# Minibinder interface with a Selaginella Tim10-like protein

The target was the Tim10-like domain-containing protein from Selaginella moellendorffii.

Target sequence: MEGMETLQRDLNDALTEAMGEVNEYVFFTLQRNFYKCAYRCFDEHTTVSRIEPCVQQCGAPPQRAQNIISNELSSFQALTLLFATPVQERIQRSVLVCRDKFDEQRDIAALTEDELARNAKDCVERAVKGHITGIPKLMARIKSQITVKED

Starting binder: SRRLARLLERQARVQPRVAADVRRYRREVARSQNSGPDGGALQEAFEAVFDSTREAFEVILEILKELS

Computed backbone of the complex, before any changes:
């Protein structure tokens, strides 16, 4: 019980922090830098036909950040689906390791149903904790897009 | 057992919402790349995914508590 409450708190804190950082870097800083870059296109070119491709290229860093975010959000969705019915028979990709381990324990050792359920729950908790530690890595990837382009 | 039944019903409602929010975010990304920046709509879609994802994990953890 206490382990579950701590895990829930850590998850909420990590999601809240990551959302705040993405809002600041992607939806404020990268957007501001886009407009600065686009403004400079009008300093460098005097025709609309030359300005349009210049402005389009300014959008590459925010577009790359948006794609990275999209992939990570799909991982969150996949994880939530895999843990929806922990007593259920069918487990998707990232929980397949937990299911294989659970089935192996049943075959090899004469574990009780309570012990098997506890092991499956522990395995799910470790998988969720792994995703929590991946949230800061998302921000590192987004920041690398800014650093490479703006330095 | 009754609490577990309510949690399973809540899970059945929240999971489609996560999927829908992710699809909407992907559509907003494609729109912004084709039509130029619309930072407000994209940001709102992004925040919606995080809100529904947070609820989905909360329900999962509550179910695990009931099973222990």
């Amino acid at each position: 019980m206490e382990g579950m409450e701590t895990l829930q708190r850590d998850l909420n804190d990590a999601l809240t922090e990551a959302m705040g950082e993405v809002n600041e870097y992607v939806f404020f800083t990268l957007q501001r830098n886009f407009y600065k870059c686009a403004y400079r296109c009008f300093d460098e070119h005097t025709t609309v036909s030359r300005i349009e491709p210049c402005v389009q290229q300014c959008g590459a860093p925010p577009q790359r950040a948006q794609n990275i975010i999209s992939n990570e959000l799909s991982s969150f969705q996949a994880l939530t689906l895999l843990f929806a019915t922990p007593v259920q028979e069918r487990i998707q990709r990232s929980v397949l390791v937990c299911r294989d381990k659970f089935d192996e324990q049943r075959d090899i050792a004469a574990l009780t149903e309570d012990e098997l359920a506890r092991n499956a729950k522990d395995c799910v908790e470790r998988a969720v904790k792994g995703h929590i530690t991946g949230i800061p890595k998302l921000m590192a990837r987004i920041k690398s897009q800014i650093t490479v382009k703006e330095d | 057992s009754r609490r577990l039944a309510r949690l399973l019903e809540r899970q059945a409602r929240v999971q489609p919402r996560v999927a829908a929010d992710v699809r909407r975010y992907r559509r907003e990304v494609a729109r912004s790349q084709n039509s130029g920046p619309d930072g407000g709509a994209l940001q709102e879609a992004f925040e919606a995914v995080f809100d529904s994802t947070r609820e989905a994990f909360e329900v999962i953890l509550e179910i695990l508590k009931e099973l222990s």

All structures and outcomes here were computed, and none was confirmed by experiment.

## The central face and its two ends

Round 1 combined V22L and F50M. Val22, on the binder's first helix, grazed target Leu73, Ser74 and Gln77; Phe50, on its second, lay against target Leu15, Ala18, Met19, Leu73 and Phe76. Predicted affinity improved, and both edits entered the working design. Leu22 packed properly where valine had fallen short, while Met50 kept only target Leu15 and Met19. Longer reach or a more flexible fit may have helped, but neither edit was isolated.

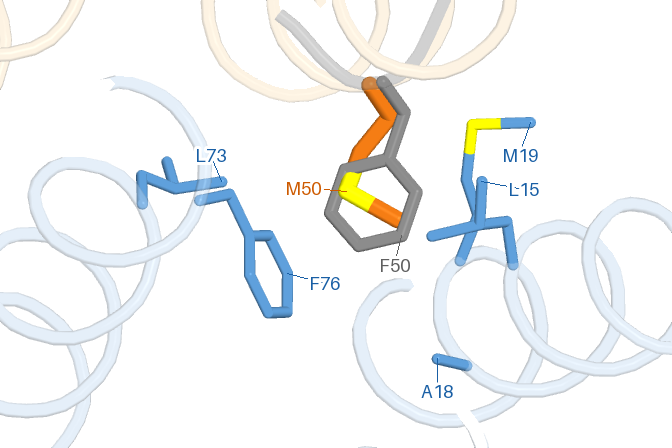
F50M beside target Leu15, Ala18, Met19, Leu73 and Phe76, with the old side chain gray, the new one orange and target residues blue. These views use one predicted model apiece and draw its polar contacts as dashes; the description keeps to bonds found in a majority of the models.

Round 2 made L61F in the second helix, where leucine touched target Met4, Leu7 and Gln8. The computed binding verdict was an improvement, and the edit was kept. Phe61 also reached target Leu11 and Val128, suggesting that the ring filled hydrophobic space leucine had left open.

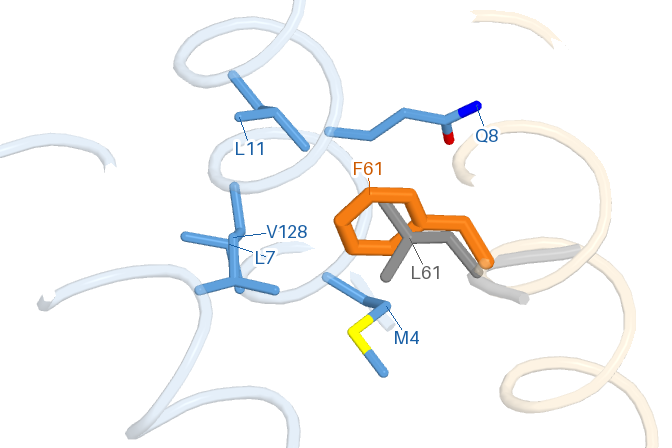
L61F with target Met4, Leu7, Gln8, Leu11 and Val128.

Round 3 paired Q33E with E58D. Binder Gln33 rested on target Gln63, and binder Glu58 brushed target Gln8. The model said the pair strengthened the interface, so both were carried forward. Glu33 kept the same neighbor, while Asp58 hydrogen-bonded to target Gln8 and Asn12. The shorter acid plausibly sat better between these amides, though Q33E may have contributed.

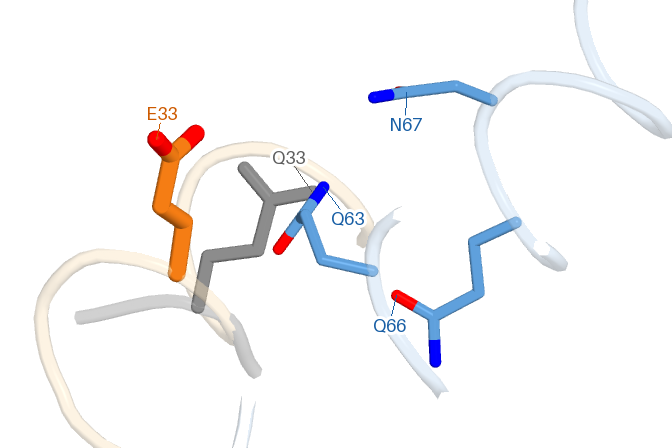
Q33E with target Gln63, Gln66 and Asn67.

Round 4 tried Q15G and F61V. Binder Gln15 lay on target Thr80, Leu81 and Ala84, and binder Phe61 on target Met4, Leu7, Gln8, Val124 and Val128. The variant was predicted to bind far worse. Gly15 made no stable contact, and Val61 retained only target Met4 and Gln8. Both edits removed packing, and glycine may also have loosened the helix.

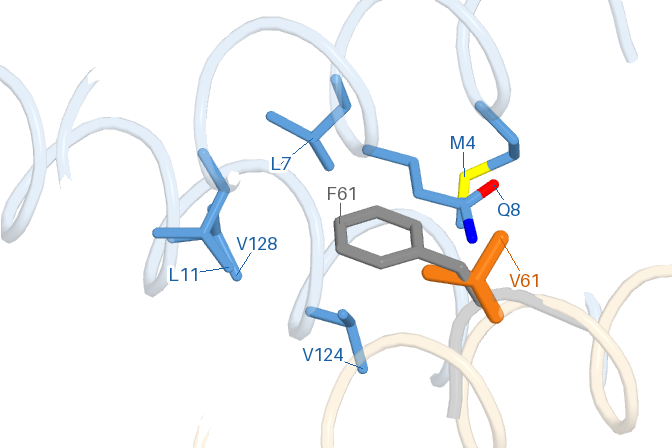
F61V with target Met4, Leu7, Gln8, Leu11, Val124 and Val128.

## Around target Met19 and the first helix's N-terminal half

Round 5 made M50L, replacing the binder methionine that touched target Leu15 and Met19. Predicted affinity was compromised, and Met50 stayed. Leu50 held target Met19 but lost Leu15, perhaps because a branched side chain could not follow methionine's path.

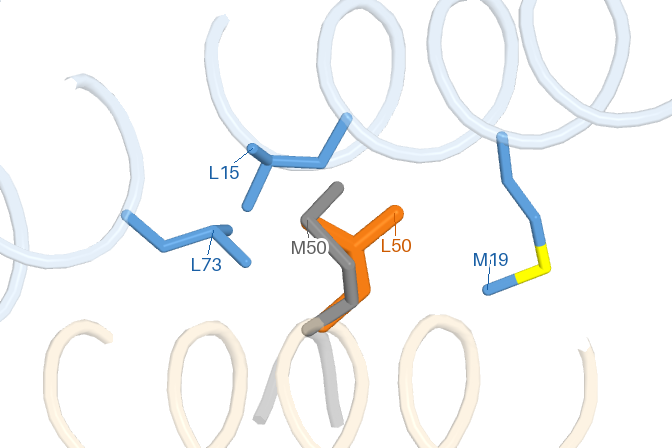
M50L with target Leu15, Met19 and Leu73.

Round 6 combined D51H and E62D, where binder Asp51 and Glu62 only skimmed target Met19 and Gln8, respectively. The modelled binding verdict was steady, and neither edit was adopted. His51 settled against target Met19, while Asp62 had no lasting contact. Both positions seemed peripheral.

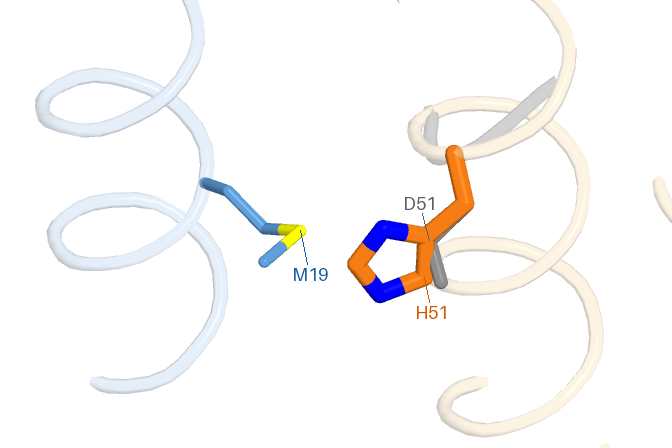
D51H with target Met19.

Round 7 paired Q15R with Q43M. Binder Gln15 covered target Thr80, Leu81 and Ala84; binder Gln43 hydrogen-bonded to target Asn23 and leaned on Phe27. The model said the interface weakened greatly. The binder shifted, Arg15 landed on target Glu72, and Met43 found no stable partner. Methionine could not replace glutamine's hydrogen bond, which may have helped hold the pose.

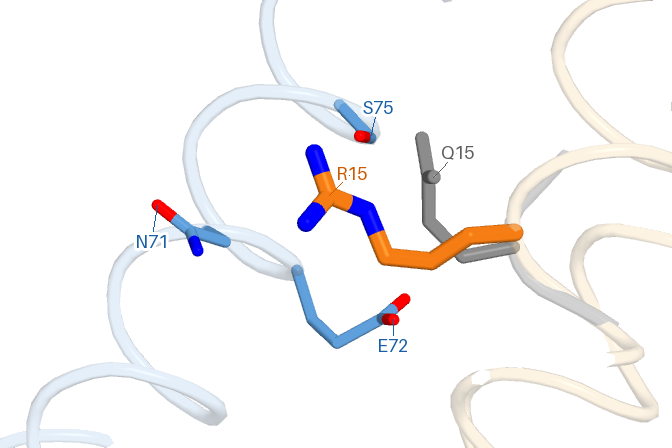
Q15R with target Asn71, Glu72 and Ser75, the old binder overlaid on the new pose.

Round 8 tried Q11L and M50F. Binder Gln11 hydrogen-bonded to the backbone of target Thr80 and Leu82 and touched Phe83 and Ala84; binder Met50 met target Leu15 and Met19. This variant was expected to bind worse. Leu11 in the binder kept only target Phe83, while Phe50 had the same partners as methionine. The lost backbone hydrogen bonds offered a likely, though unisolated, explanation.

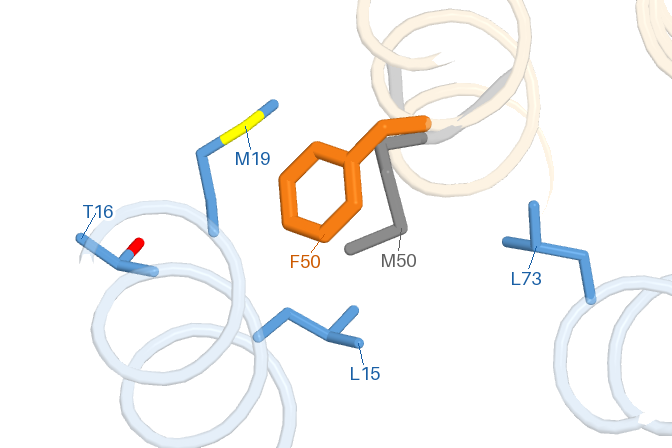
M50F with target Leu15, Thr16, Met19 and Leu73.

## Around target Gln8 and Val124

Round 9 combined D58Q and I60W. Binder Asp58 bonded to target Gln8 and Asn12, and binder Ile60 sat against target Thr80, Phe83 and Val124. Predicted affinity fell sharply. Gln58 bonded only to target Gln8, and Trp60 traded target Thr80 for Leu79 and Val128. Binder Leu8, Gln11 and Leu64 also lost contacts, so the bulky indole may have crowded the site.

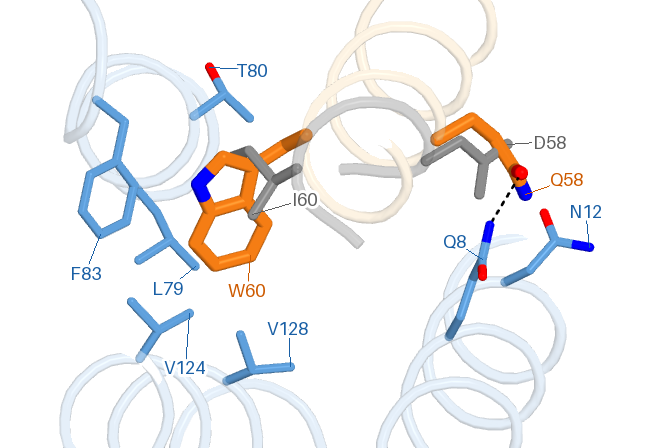
I60W and D58Q with target Gln8, Asn12, Leu79, Thr80, Phe83, Val124 and Val128.

Round 10 paired V29Q with F61T. Binder Val29 touched target Gln66, and binder Phe61 occupied the patch around target Met4, Leu7 and Val128. The computed binding verdict was far worse. No reliable pose emerged, so new contacts could not be read. Small, polar threonine probably suited that patch poorly, though V29Q could share the blame.

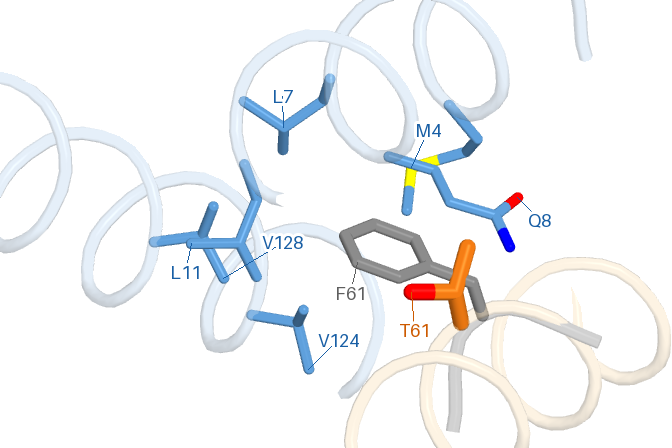
F61T with target Met4, Leu7, Gln8, Leu11, Val124 and Val128, the variant overlaid on the earlier design's pose.

## Along target Gln66 to Gln77 and near Phe27

Round 11 made L22H, where binder leucine lay across target Leu73, Ser74 and Gln77. The model said the interface was about as strong, and Leu22 stayed. His22 kept target Leu73 and Gln77, although binder Arg26 lost its hydrogen bonds to target Ser70 and Ser74. This partly polar surface apparently accepted either side chain.

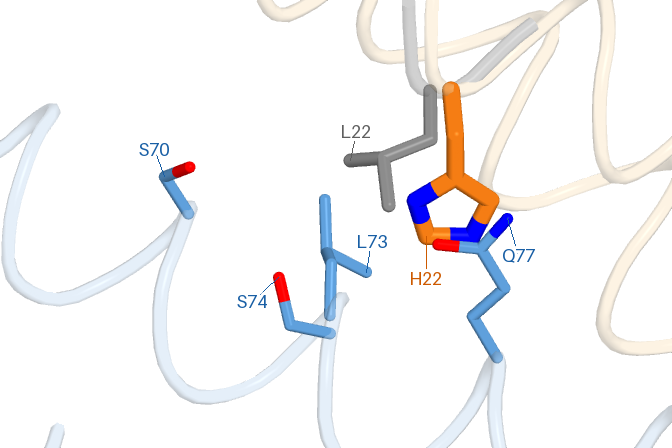
L22H with target Ser70, Leu73, Ser74 and Gln77.

Round 12 tried E9D and L42Y. Binder Glu9 had marginal contact with target Arg90, and binder Leu42 sat between target Phe27 and Gln66. The variant was predicted to bind far worse. Asp9 lost steady contact, Tyr42 kept leucine's neighbors, and binder Gln43 lost its bond to target Asn23. Tyrosine may have been too bulky, but the contacts hardly explained so large a drop.

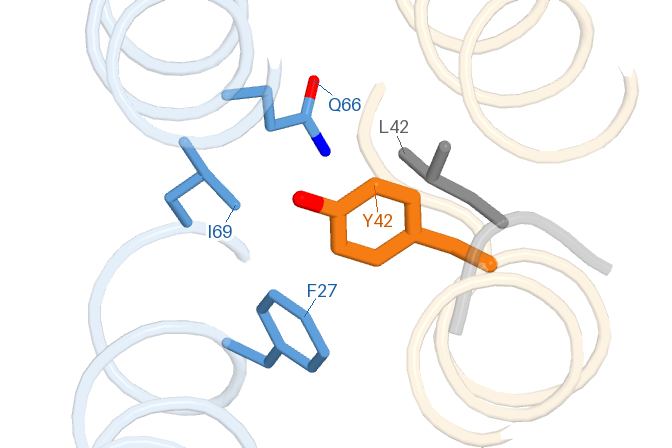
L42Y with target Phe27, Gln66 and Ile69.

Round 13 combined A19H and G39L. Binder Ala19 scarcely reached target Gln77, as did binder Gly39 with target Phe27 and Gln31. Predicted affinity declined. His19 hydrogen-bonded to target Gln77 and Leu39 packed against target Gln31, but binder Leu8, Gln11 and Gln15 lost packing. The added bulk may have unsettled the first helix.

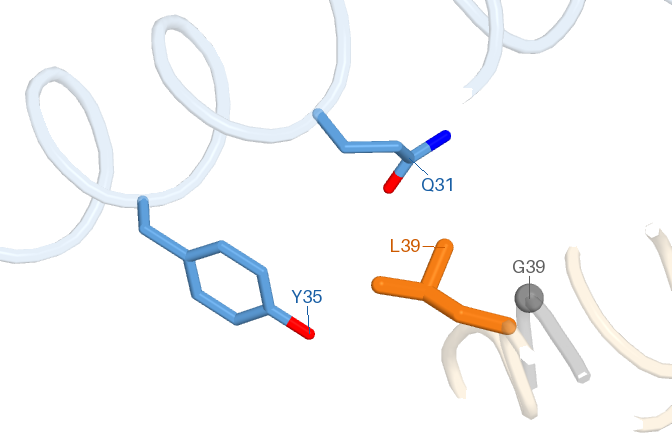
G39L with target Gln31 and Tyr35.

Round 14 paired G39P with D58E. Binder Gly39 lay just within reach of target Phe27 and Gln31, and binder Asp58 bridged target Gln8 and Asn12. The modelled binding verdict worsened. Pro39 met target Gln31, while Glu58 merely brushed target Gln8. The lost hydrogen bonds fitted a preference for aspartate's length, though proline might also have cost something.

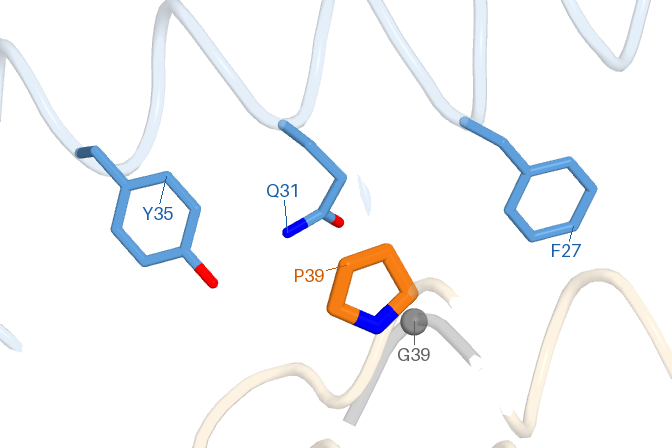
G39P with target Phe27, Gln31 and Tyr35.

Round 15 tried R26L and V49T. Binder Arg26 hydrogen-bonded to target Ser70 and Ser74, and binder Val49 touched target Leu73. The model said the interface became much weaker, and it gave no dependable pose. Both edits plausibly mismatched the chemistry, putting a hydrocarbon beside serines and a hydroxyl beside leucine. Since round 11 had tolerated losing the arginine's bonds, their loss alone seemed insufficient.

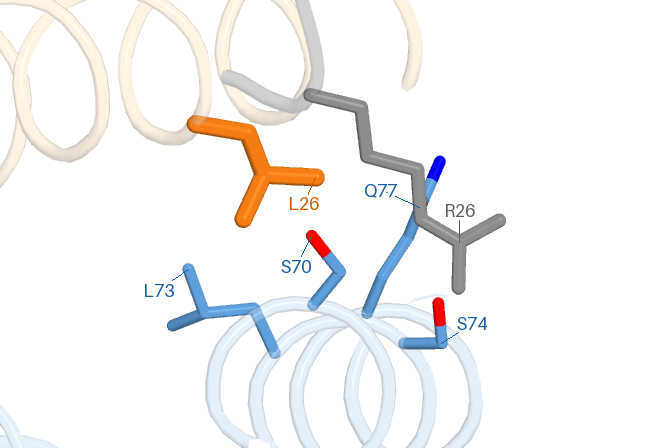
R26L with target Ser70, Leu73, Ser74 and Gln77.

Round 16 combined Q15R and Y25F. Binder Gln15 touched target Thr80, Leu81 and Ala84; binder Tyr25 bonded to the backbone of target Gln66 and lay on Ile69, Ser70 and Leu73. The variant was expected to bind about the same, and the working design stood. Arg15 retained target Leu81 and Ala84, and Phe25 kept the ring's packing. The hydroxyl thus looked dispensable, and arginine's acceptance here pointed toward Q43M, or the combination, in round 7.

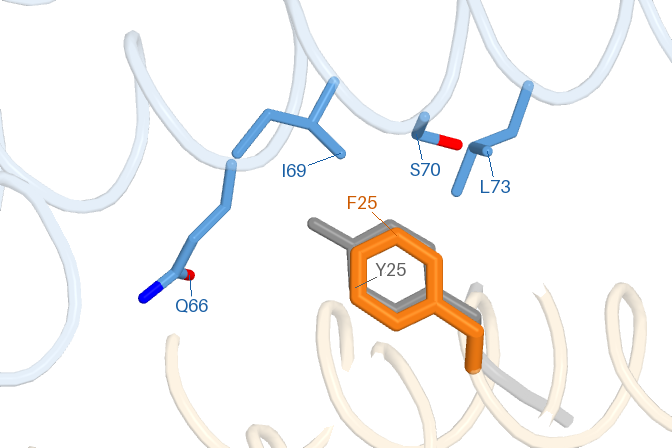
Y25F with target Gln66, Ile69, Ser70 and Leu73.

## The target's N-terminal helix and the region near Ala84

Round 17 paired E47L with F61L. Binder Glu47 touched target Met19 and bonded to Asn23, while binder Phe61 spanned target Met4, Leu7, Gln8, Val124 and Val128. Predicted affinity dropped steeply. Leu47 barely reached either partner, and Leu61 held only target Gln8. This agreed with round 2's preference for the ring, and the missing hydrogen bond probably added to the loss.

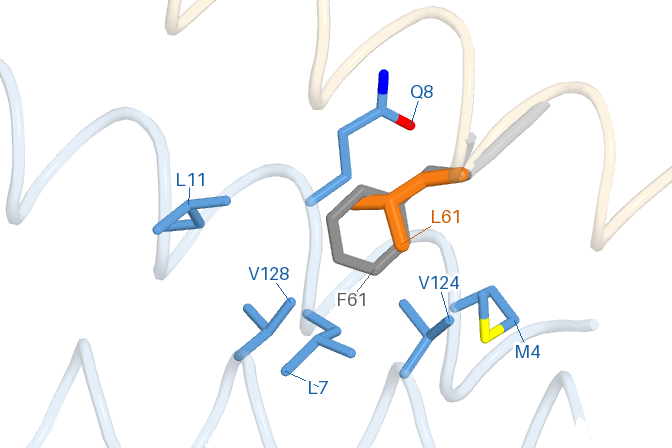
F61L with target Met4, Leu7, Gln8, Leu11, Val124 and Val128.

Round 18 tried Q15L and S32L. Binder Gln15 rested on target Thr80, Leu81 and Ala84, and binder Ser32 hydrogen-bonded to target Gln66. The computed binding verdict was much worse. The pose moved, placing binder Leu15 on target Ala84 and Thr85, and binder Leu32 on target Leu30, Phe34 and Gly59. The new hydrophobic side chains may have pulled the helix out of register.

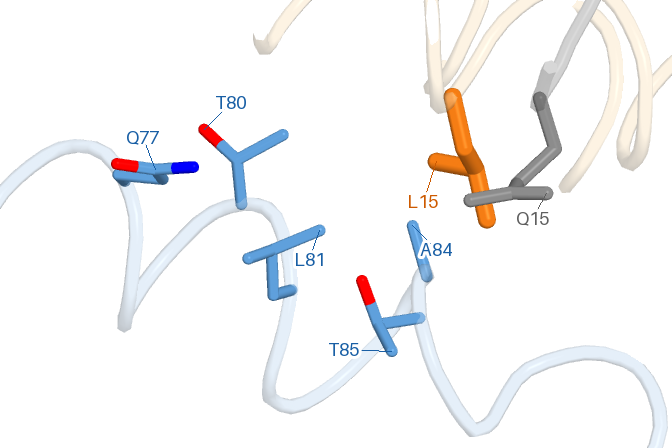
Q15L with target Gln77, Thr80, Leu81, Ala84 and Thr85.

## The whole interface

The best design came from round 3 and carried V22L, Q33E, F50M, E58D and L61F. It was predicted to bind far better than the start, with a confidently modelled interface.

Final binder: SRRLARLLERQARVQPRVAADLRRYRREVARSENSGPDGGALQEAFEAVMDSTREAFDVIFEILKELS

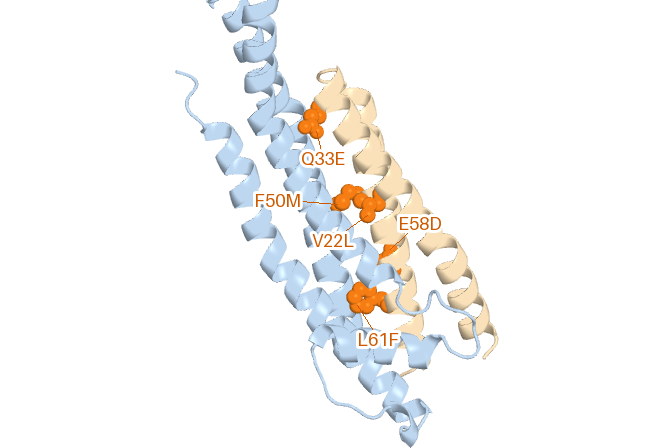
The final complex, with the target pale blue, the binder pale orange and side chains that differ from the start as orange spheres.

The predictions favored a hydrophobic stripe along the binder's second helix. The clearest preferences were phenylalanine at binder position 61, against target Met4, Leu7, Val124 and Val128, and methionine over leucine at 50, against target Leu15 and Met19. Binder Leu42, Phe46, Val49, Phe57, Ile60 and Leu64 completed the stripe, though Phe46, Phe57 and Leu64 were never varied. On the first helix, position 25 accepted either tyrosine or phenylalanine, and 22 either leucine or histidine.

Around this core, the predictions favored polar binder residues: Asp58 for target Gln8 and Asn12, Gln43 and Glu47 for target Asn23, Gln11 for the target backbone near Thr80, Ser32 for target Gln66, and Arg26 beside the target serines. That evidence came from paired edits and was less certain, as were most of the warnings. The models disfavored variants that shrank binder position 61, enlarged 39, 42 or 60, lengthened 58, or replaced those polar residues with hydrophobic ones, even when new contacts appeared.